Redesigning a minibinder against a bacterial MerR family regulator

The binder covered a largely helical surface of a bacterial MerR family transcriptional regulator, running from a short loop along a hydrophobic stripe to a polar, charged end. Structures and outcomes were all computed rather than measured, so every binding effect here is a prediction.

Target sequence: MPILDDEPCLTIGVVHTKLGLHPQTIRHWEKLGLVRPHRVQNGTRVRMFSAKDLERISLIKRWMDELGVNLAGVEIMLRMHEQIEQLAEQSARERQALVDQYETEIRRLKDMLLRVQAERR

Starting binder, 84 residues: SPLRRRRRRKIRELKEQFFVLMGQFFRNPGGDPDVRDFDFDDPEEALEKLAEGMSPRNAKIFRKMFRFFERQLRRLEEEIDDDD

The predicted pose of the binder on its target:
Amino acid sequence: MPILDDEPCLTIGVVHTKLGLHPQTIRHWEKLGLVRPHRVQNGTRVRMFSAKDLERISLIKRWMDELGVNLAGVEIMLRMHEQIEQLAEQSARERQALVDQYETEIRRLKDMLLRVQAERR
Amino acid sequence: SPLRRRRRRKIRELKEQFFVLMGQFFRNPGGDPDVRDFDFDDPEEALEKLAEGMSPRNAKIFRKMFRFFERQLRRLEEEIDDDD
């Protein structure tokens, strides 16, 4: 079920099939910098899209279809979306660091109790 | 919790940035509001205050963009508040 989010494995034709967007629309968005598919350096110009690229394209399509924003408004929405994603990632990292800290303190307490028990022998 | 307070402060800053950008993008030139006067703890009041300087079409788009953005931030706030 999980797709490798960063792996660029989809052609523009597959993106067209999955999202119903004409390839020229996708190329136009790339030209404007709204989407940056991976390209193989030093040998090929084939556009390869990751699952993360599909999510980004789907968001842009949704914003334009449902909210009626133009492409300049899409740029603002992408910027704010990225900041929300970064905050969510930072929060997850901070939560994990707190869990690790508690596990370390619990281990230190267990070690202290074992040492006290050994001394009573 | 200091971590929870820092994250809530960042969320409030994102709301302020959103309103600044929306005011600059959707309002007529020369009519930019001072968003520092907005109460972002009352988002409906802030929304309507900013929309007063927009065309009806732009105000409709602005309201939809804000509600999408606010929904994403509210989900994040709920996840932060559940950290124990």

The binder's first and third helices lay against the target, roughly from its Trp63 to its Arg95. A script chose the changes and applied each set to the best design so far, called the template. All changes were to binder residues.

1. L73K put lysine in place of a third-helix leucine that rested against the target's Ile84. With L73K, the binder was predicted to hold the target far less firmly. No reliable complex emerged, probably because burying a charge beside isoleucine is costly. The template kept Leu73.

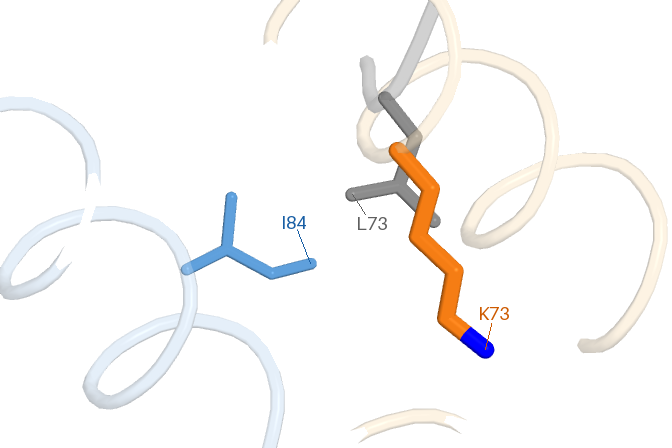
L73K is shown beside the target's Ile84, with the old side chain gray, the new one orange and target residues blue. These views use one predicted model apiece and draw its polar contacts as dashes; the text follows the consensus of the predictions, so the two can differ.

2. K64F replaced a third-helix lysine that lay against the target's Leu67. Taken alone, the K64F variant was expected to bind much less tightly than the template and was dropped. Phenylalanine might seem a natural partner for leucine, but the variant had no dependable placement, so contacts could not explain the loss.

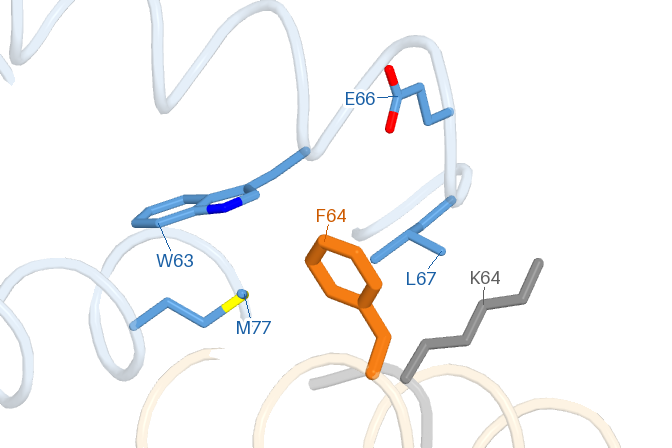
K64F is shown with the target's Trp63, Glu66, Leu67 and Met77.

3. R6H+L21N+I61F+L73M altered both contacting helices. Leu21 had touched the target's Ile76 and Met80, and Leu73 its Ile84, while Arg6 grazed its Glu94 and Ile61 its Leu67, Gly68 and Val69. The prediction flagged an affinity loss, and the template stood. The bound arrangement became uncertain. Polar Asn21 may have suited the hydrophobic stripe poorly, but no change was isolated.

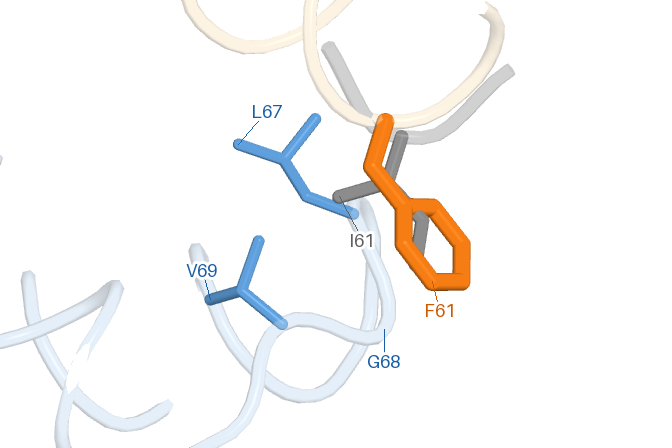
I61F is shown with the target's Leu67, Gly68 and Val69.

4. D83N neutralized an aspartate near the binder's C terminus that only brushed the target's Arg95. Applied to this binder, it yielded predicted binding about equivalent to the template's and was not kept. Asn83 settled against that arginine, and elsewhere Leu21, Met65 and Phe68 reached the target's Arg79, Gly73 and Leu67, respectively. The extra contacts apparently added little.

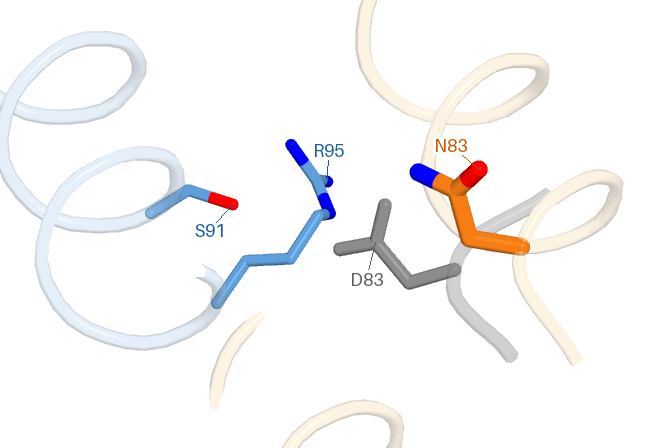
D83N is shown with the target's Ser91 and Arg95.

5. L76I changed a third-helix leucine that met the target's Leu87 and Ala88. For this variant, computed affinity stayed about level, and the template remained. Ile76 kept the same partners, while Phe69 gained the target's His81. Either aliphatic shape seemed to fit here.

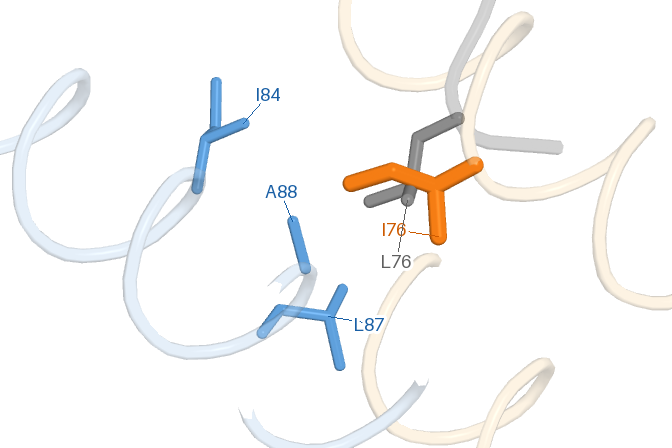
L76I is shown with the target's Ile84, Leu87 and Ala88.

6. L14E substituted glutamate for a first-helix leucine seated against the target's Gln83 and Ile84. Given L14E, the binder was expected to bind far worse, so Leu14 stayed. The variant could not be placed with confidence, plausibly because a carboxylate would have had to shed water against a largely nonpolar surface.

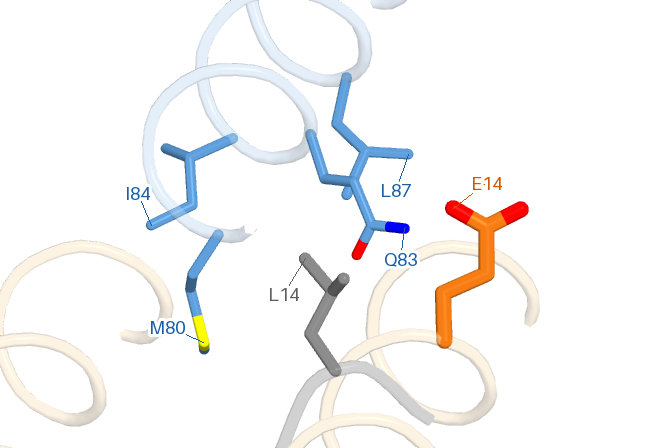
L14E is shown with the target's Met80, Gln83, Ile84 and Leu87.

7. K10R+Q17L+L21W+K64N came next. Lys10 had contacted the target's Leu87, Leu21 its Ile76 and Met80, and Lys64 its Leu67, while Gln17 skimmed its Met80 and Gln83. With these changes, the modelled binder held the target about as firmly, and none was adopted. Arg10 added a hydrogen bond to the target's Gln90 and a salt bridge to its Glu94, Trp21 extended to its Arg79, and Asn64 retained its Leu67. Leu17 made no lasting contact. Gains and losses may have cancelled, or each may have been small.

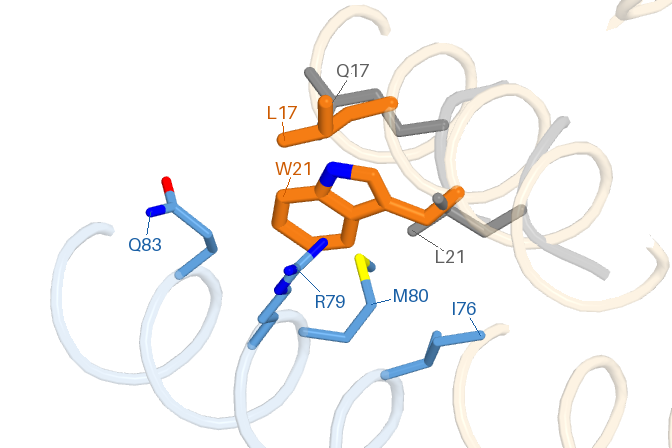
L21W+Q17L is shown with the target's Ile76, Arg79, Met80 and Gln83.

8. L14Y+M22F+F69Q+D83M involved both helices. Leu14 had met the target's Gln83 and Ile84, Met22 its Ile76, Phe69 its Met80 and Ile84, and Asp83, faintly, its Arg95. Taken as a whole, the variant was predicted to bind far less tightly and was discarded. No trustworthy complex resulted. Crowding by Tyr14 or polarity at Gln69 could have been responsible, though the effects were not separated.

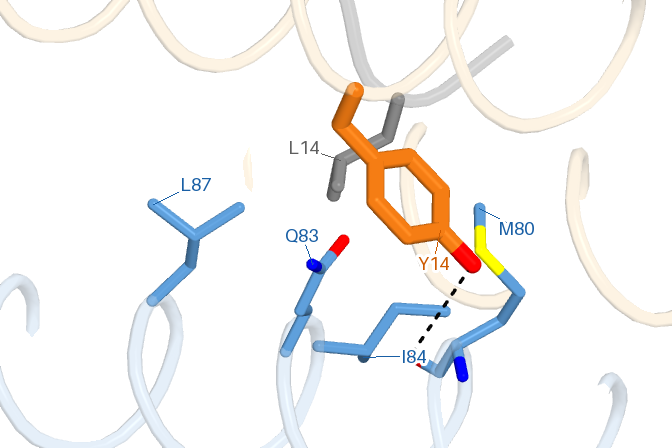
L14Y is shown with the target's Met80, Gln83, Ile84 and Leu87.

9. F25N exchanged a first-helix ring lying across the target's Ala72, Gly73 and Ile76 for a small amide. The prediction flagged an affinity gain, and the variant became the template. Of those partners, Asn25 kept only Ile76, but the binder's Phe18 and Met65 now reached that residue too, and Met65 also met the target's Gly73. Removing the ring may have let neighbouring side chains seat more closely.

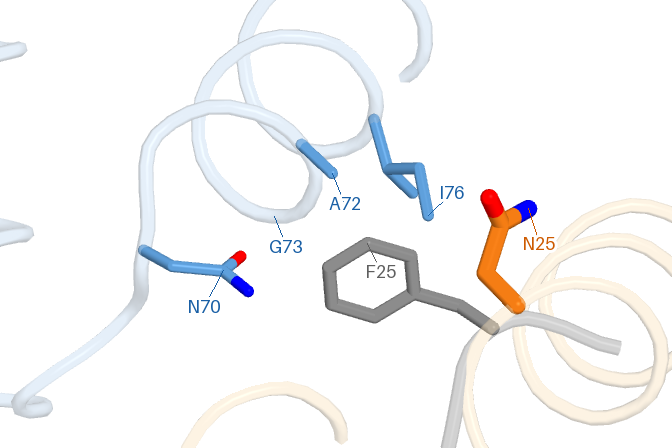
F25N is shown with the target's Asn70, Ala72, Gly73 and Ile76.

10. F68W enlarged a third-helix aromatic residue that touched the target's Trp63 and Met77. Applied to the new template, it yielded a tighter predicted binder and was carried forward. Trp68 kept those partners and added the target's Met80 and His81. Elsewhere, Phe26 gained the target's Gly73, and Leu14 lost its contact with the target's Met80. The broader indole probably filled the space between the target's helices more fully.

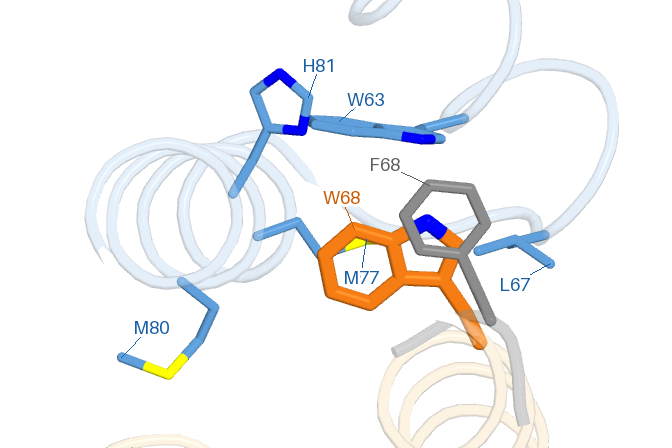
F68W is shown with the target's Trp63, Leu67, Met77, Met80 and His81.

11. L3I+F69L+Q72L+L73F mainly reworked the third helix. Phe69, Gln72 and Leu73 had all adjoined the target's Ile84, Phe69 also met its Met80, and Leu3 grazed its Glu94. For this variant, computed affinity rose, and all the changes entered the template. Leu69 lay against the target's Met77 and Met80, while Leu72 and Phe73 covered its Ile84, joined by the binder's Leu14. Ile3 had no stable contact. Trp68 traded the target's Met80 for its Leu59, and Arg7 came near its like-charged Arg95. A more hydrophobic enclosure of the target's Ile84 may have helped, but no single change could be credited.

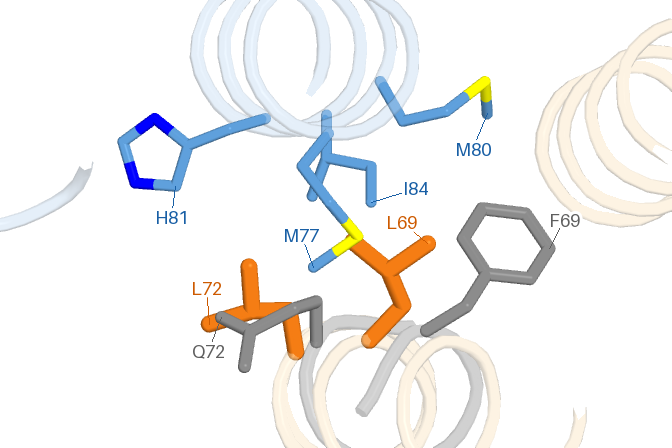
F69L+Q72L is shown with the target's Met77, Met80, His81 and Ile84.

12. R7Q replaced a first-helix arginine that touched the target's Ser91, formed a salt bridge with its Glu94 and sat near its Arg95. Given R7Q, the binder was expected to bind much as before, and Arg7 stayed. Gln7 still touched the serine and hydrogen-bonded to the glutamate. Leu14 gained the target's Leu87, but Gln17, Leu76 and Glu79 lost its Met80, Ile84 and Arg95, respectively. Relief of repulsion perhaps offset the lost attractions.

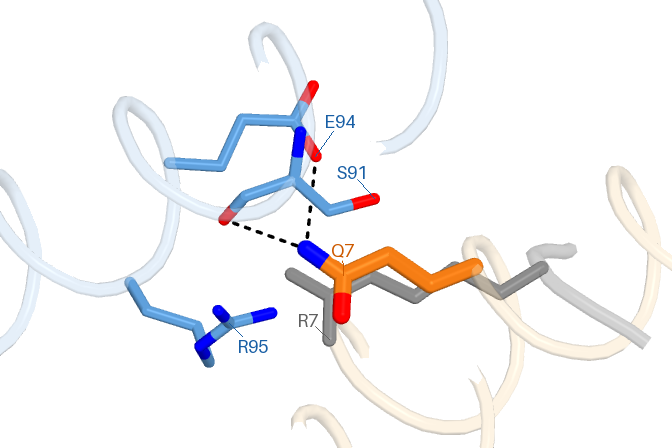
R7Q is shown with the target's Ser91, Glu94 and Arg95.

13. R7E+K10E+F26Y+D83E spanned the interface. Arg7 had sat by the target's Ser91, Glu94 and Arg95, Lys10 against its Leu87, Phe26 against its Gly73, and Asp83 just within reach of its Arg95. With these changes, the binder was predicted to hold the target about as firmly, leaving the template unchanged. Glu7 hydrogen-bonded to the target's Ser91 but faced its like-charged Glu94, and Glu10 kept its Leu87. Tyr26 added a hydrogen bond to the target's Asn70 and Glu83 a salt bridge to its Arg95, while Leu76 lost its Ile84. Competition from water may have limited the value of these peripheral polar contacts.

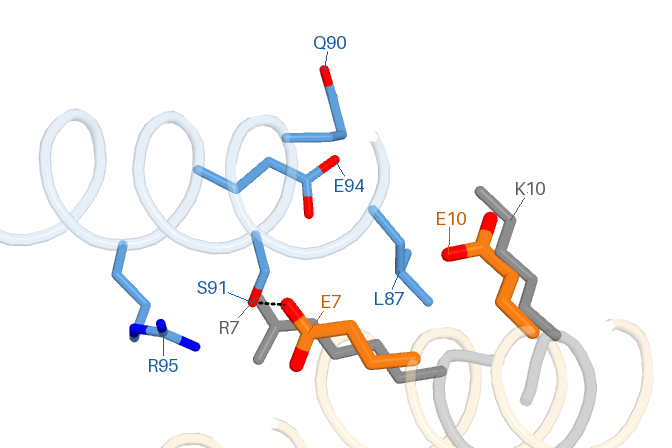
R7E+K10E is shown with the target's Leu87, Gln90, Ser91, Glu94 and Arg95.

14. Q17Y+F18G+M22I+E79D centred on the first helix. Gln17 had touched the target's Met80 and hydrogen-bonded to its Gln83, Phe18 covered its Ile76 and Met80, Met22 met its Ile76, and Glu79 paired with its Arg95. Taken as a whole, the variant was expected to bind much less tightly and was dropped. Ile22 kept its partner, but Tyr17 merely brushed the target's Arg79, Gly18 scarcely reached its Met80, and Asp79 lost the salt bridge. Phe73 gained the target's Met80, while Phe26, Met65 and Leu76 lost contacts. Glycine, which removes the ring and tends to destabilize helices, was a plausible but unisolated cause.

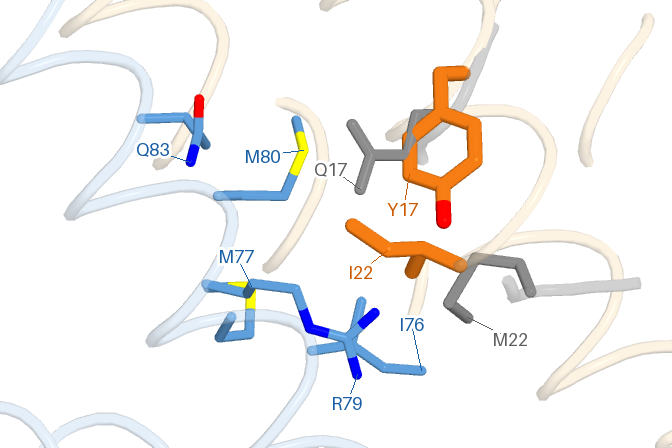
Q17Y+M22I is shown with the target's Ile76, Met77, Arg79, Met80 and Gln83.

15. L14W put tryptophan where the first-helix leucine met the target's Gln83 and Ile84. The prediction flagged a large affinity loss, and Leu14 was retained. No convincing bound arrangement was found. Alongside the glutamate and tyrosine variants, this suggested a site that needed modest size as well as hydrophobicity.

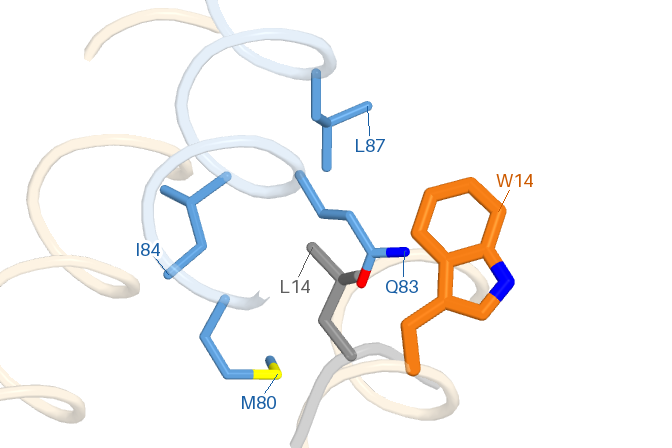
L14W is shown overlaid on the template's pose, with the target's Met80, Gln83, Ile84 and Leu87.

16. I80V shortened a third-helix isoleucine that had no persistent target contact. Applied to the template, it yielded roughly equivalent predicted binding and was not kept. Val80 also stayed clear of the target, which probably explained the indifference, although Arg7 lost its salt bridge to the target's Glu94.

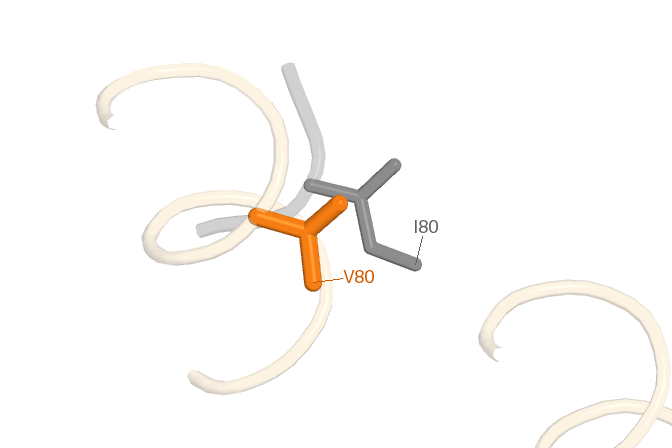
I80V is shown with no target residue near enough to draw.

The best design came from trial 11 and carried L3I+F25N+F68W+F69L+Q72L+L73F. It was predicted to bind far better than the start, with a confidently modelled interface.

Final binder: SPIRRRRRRKIRELKEQFFVLMGQNFRNPGGDPDVRDFDFDDPEEALEKLAEGMSPRNAKIFRKMFRWLERLFRRLEEEIDDDD

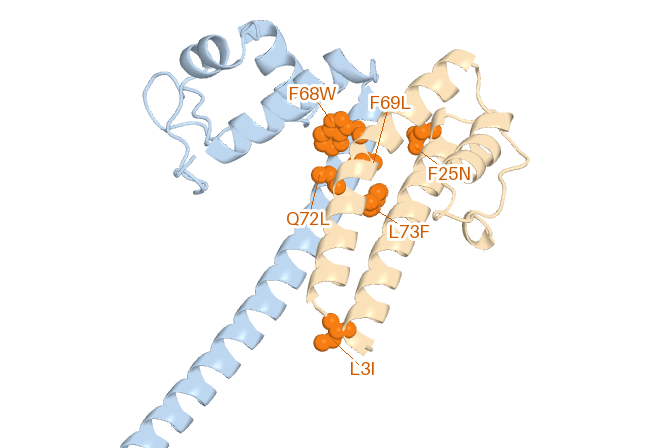
The final complex is shown with the target pale blue, the binder pale orange and the side chains that differ from the start as orange spheres.

Overall, the predictions favored a closely fitted hydrophobic face over the target's Ile76, Met77, Met80, Ile84 and Leu87. On the binder's first helix, that meant leucine at 14, nonpolar support from Phe18, Leu21 and Met22, and the smaller asparagine rather than phenylalanine at 25. On the third, they favored tryptophan at 68, reaching the target's Trp63 and His81, with Met65 nearby. Leu69, Leu72 and Phe73 were favored as a group, and position 76 accepted leucine or isoleucine.

Binder positions 7, 10 and 83 tolerated varied polar side chains, but variants with new hydrogen bonds or salt bridges there brought no clear predicted gain. The predictions argued against glutamate or a bulky ring at 14, lysine at 73 and phenylalanine at 64. Less certainly, since they appeared only in combinations, glycine at 18 and polar amides at 21 and 69 were also changes to avoid.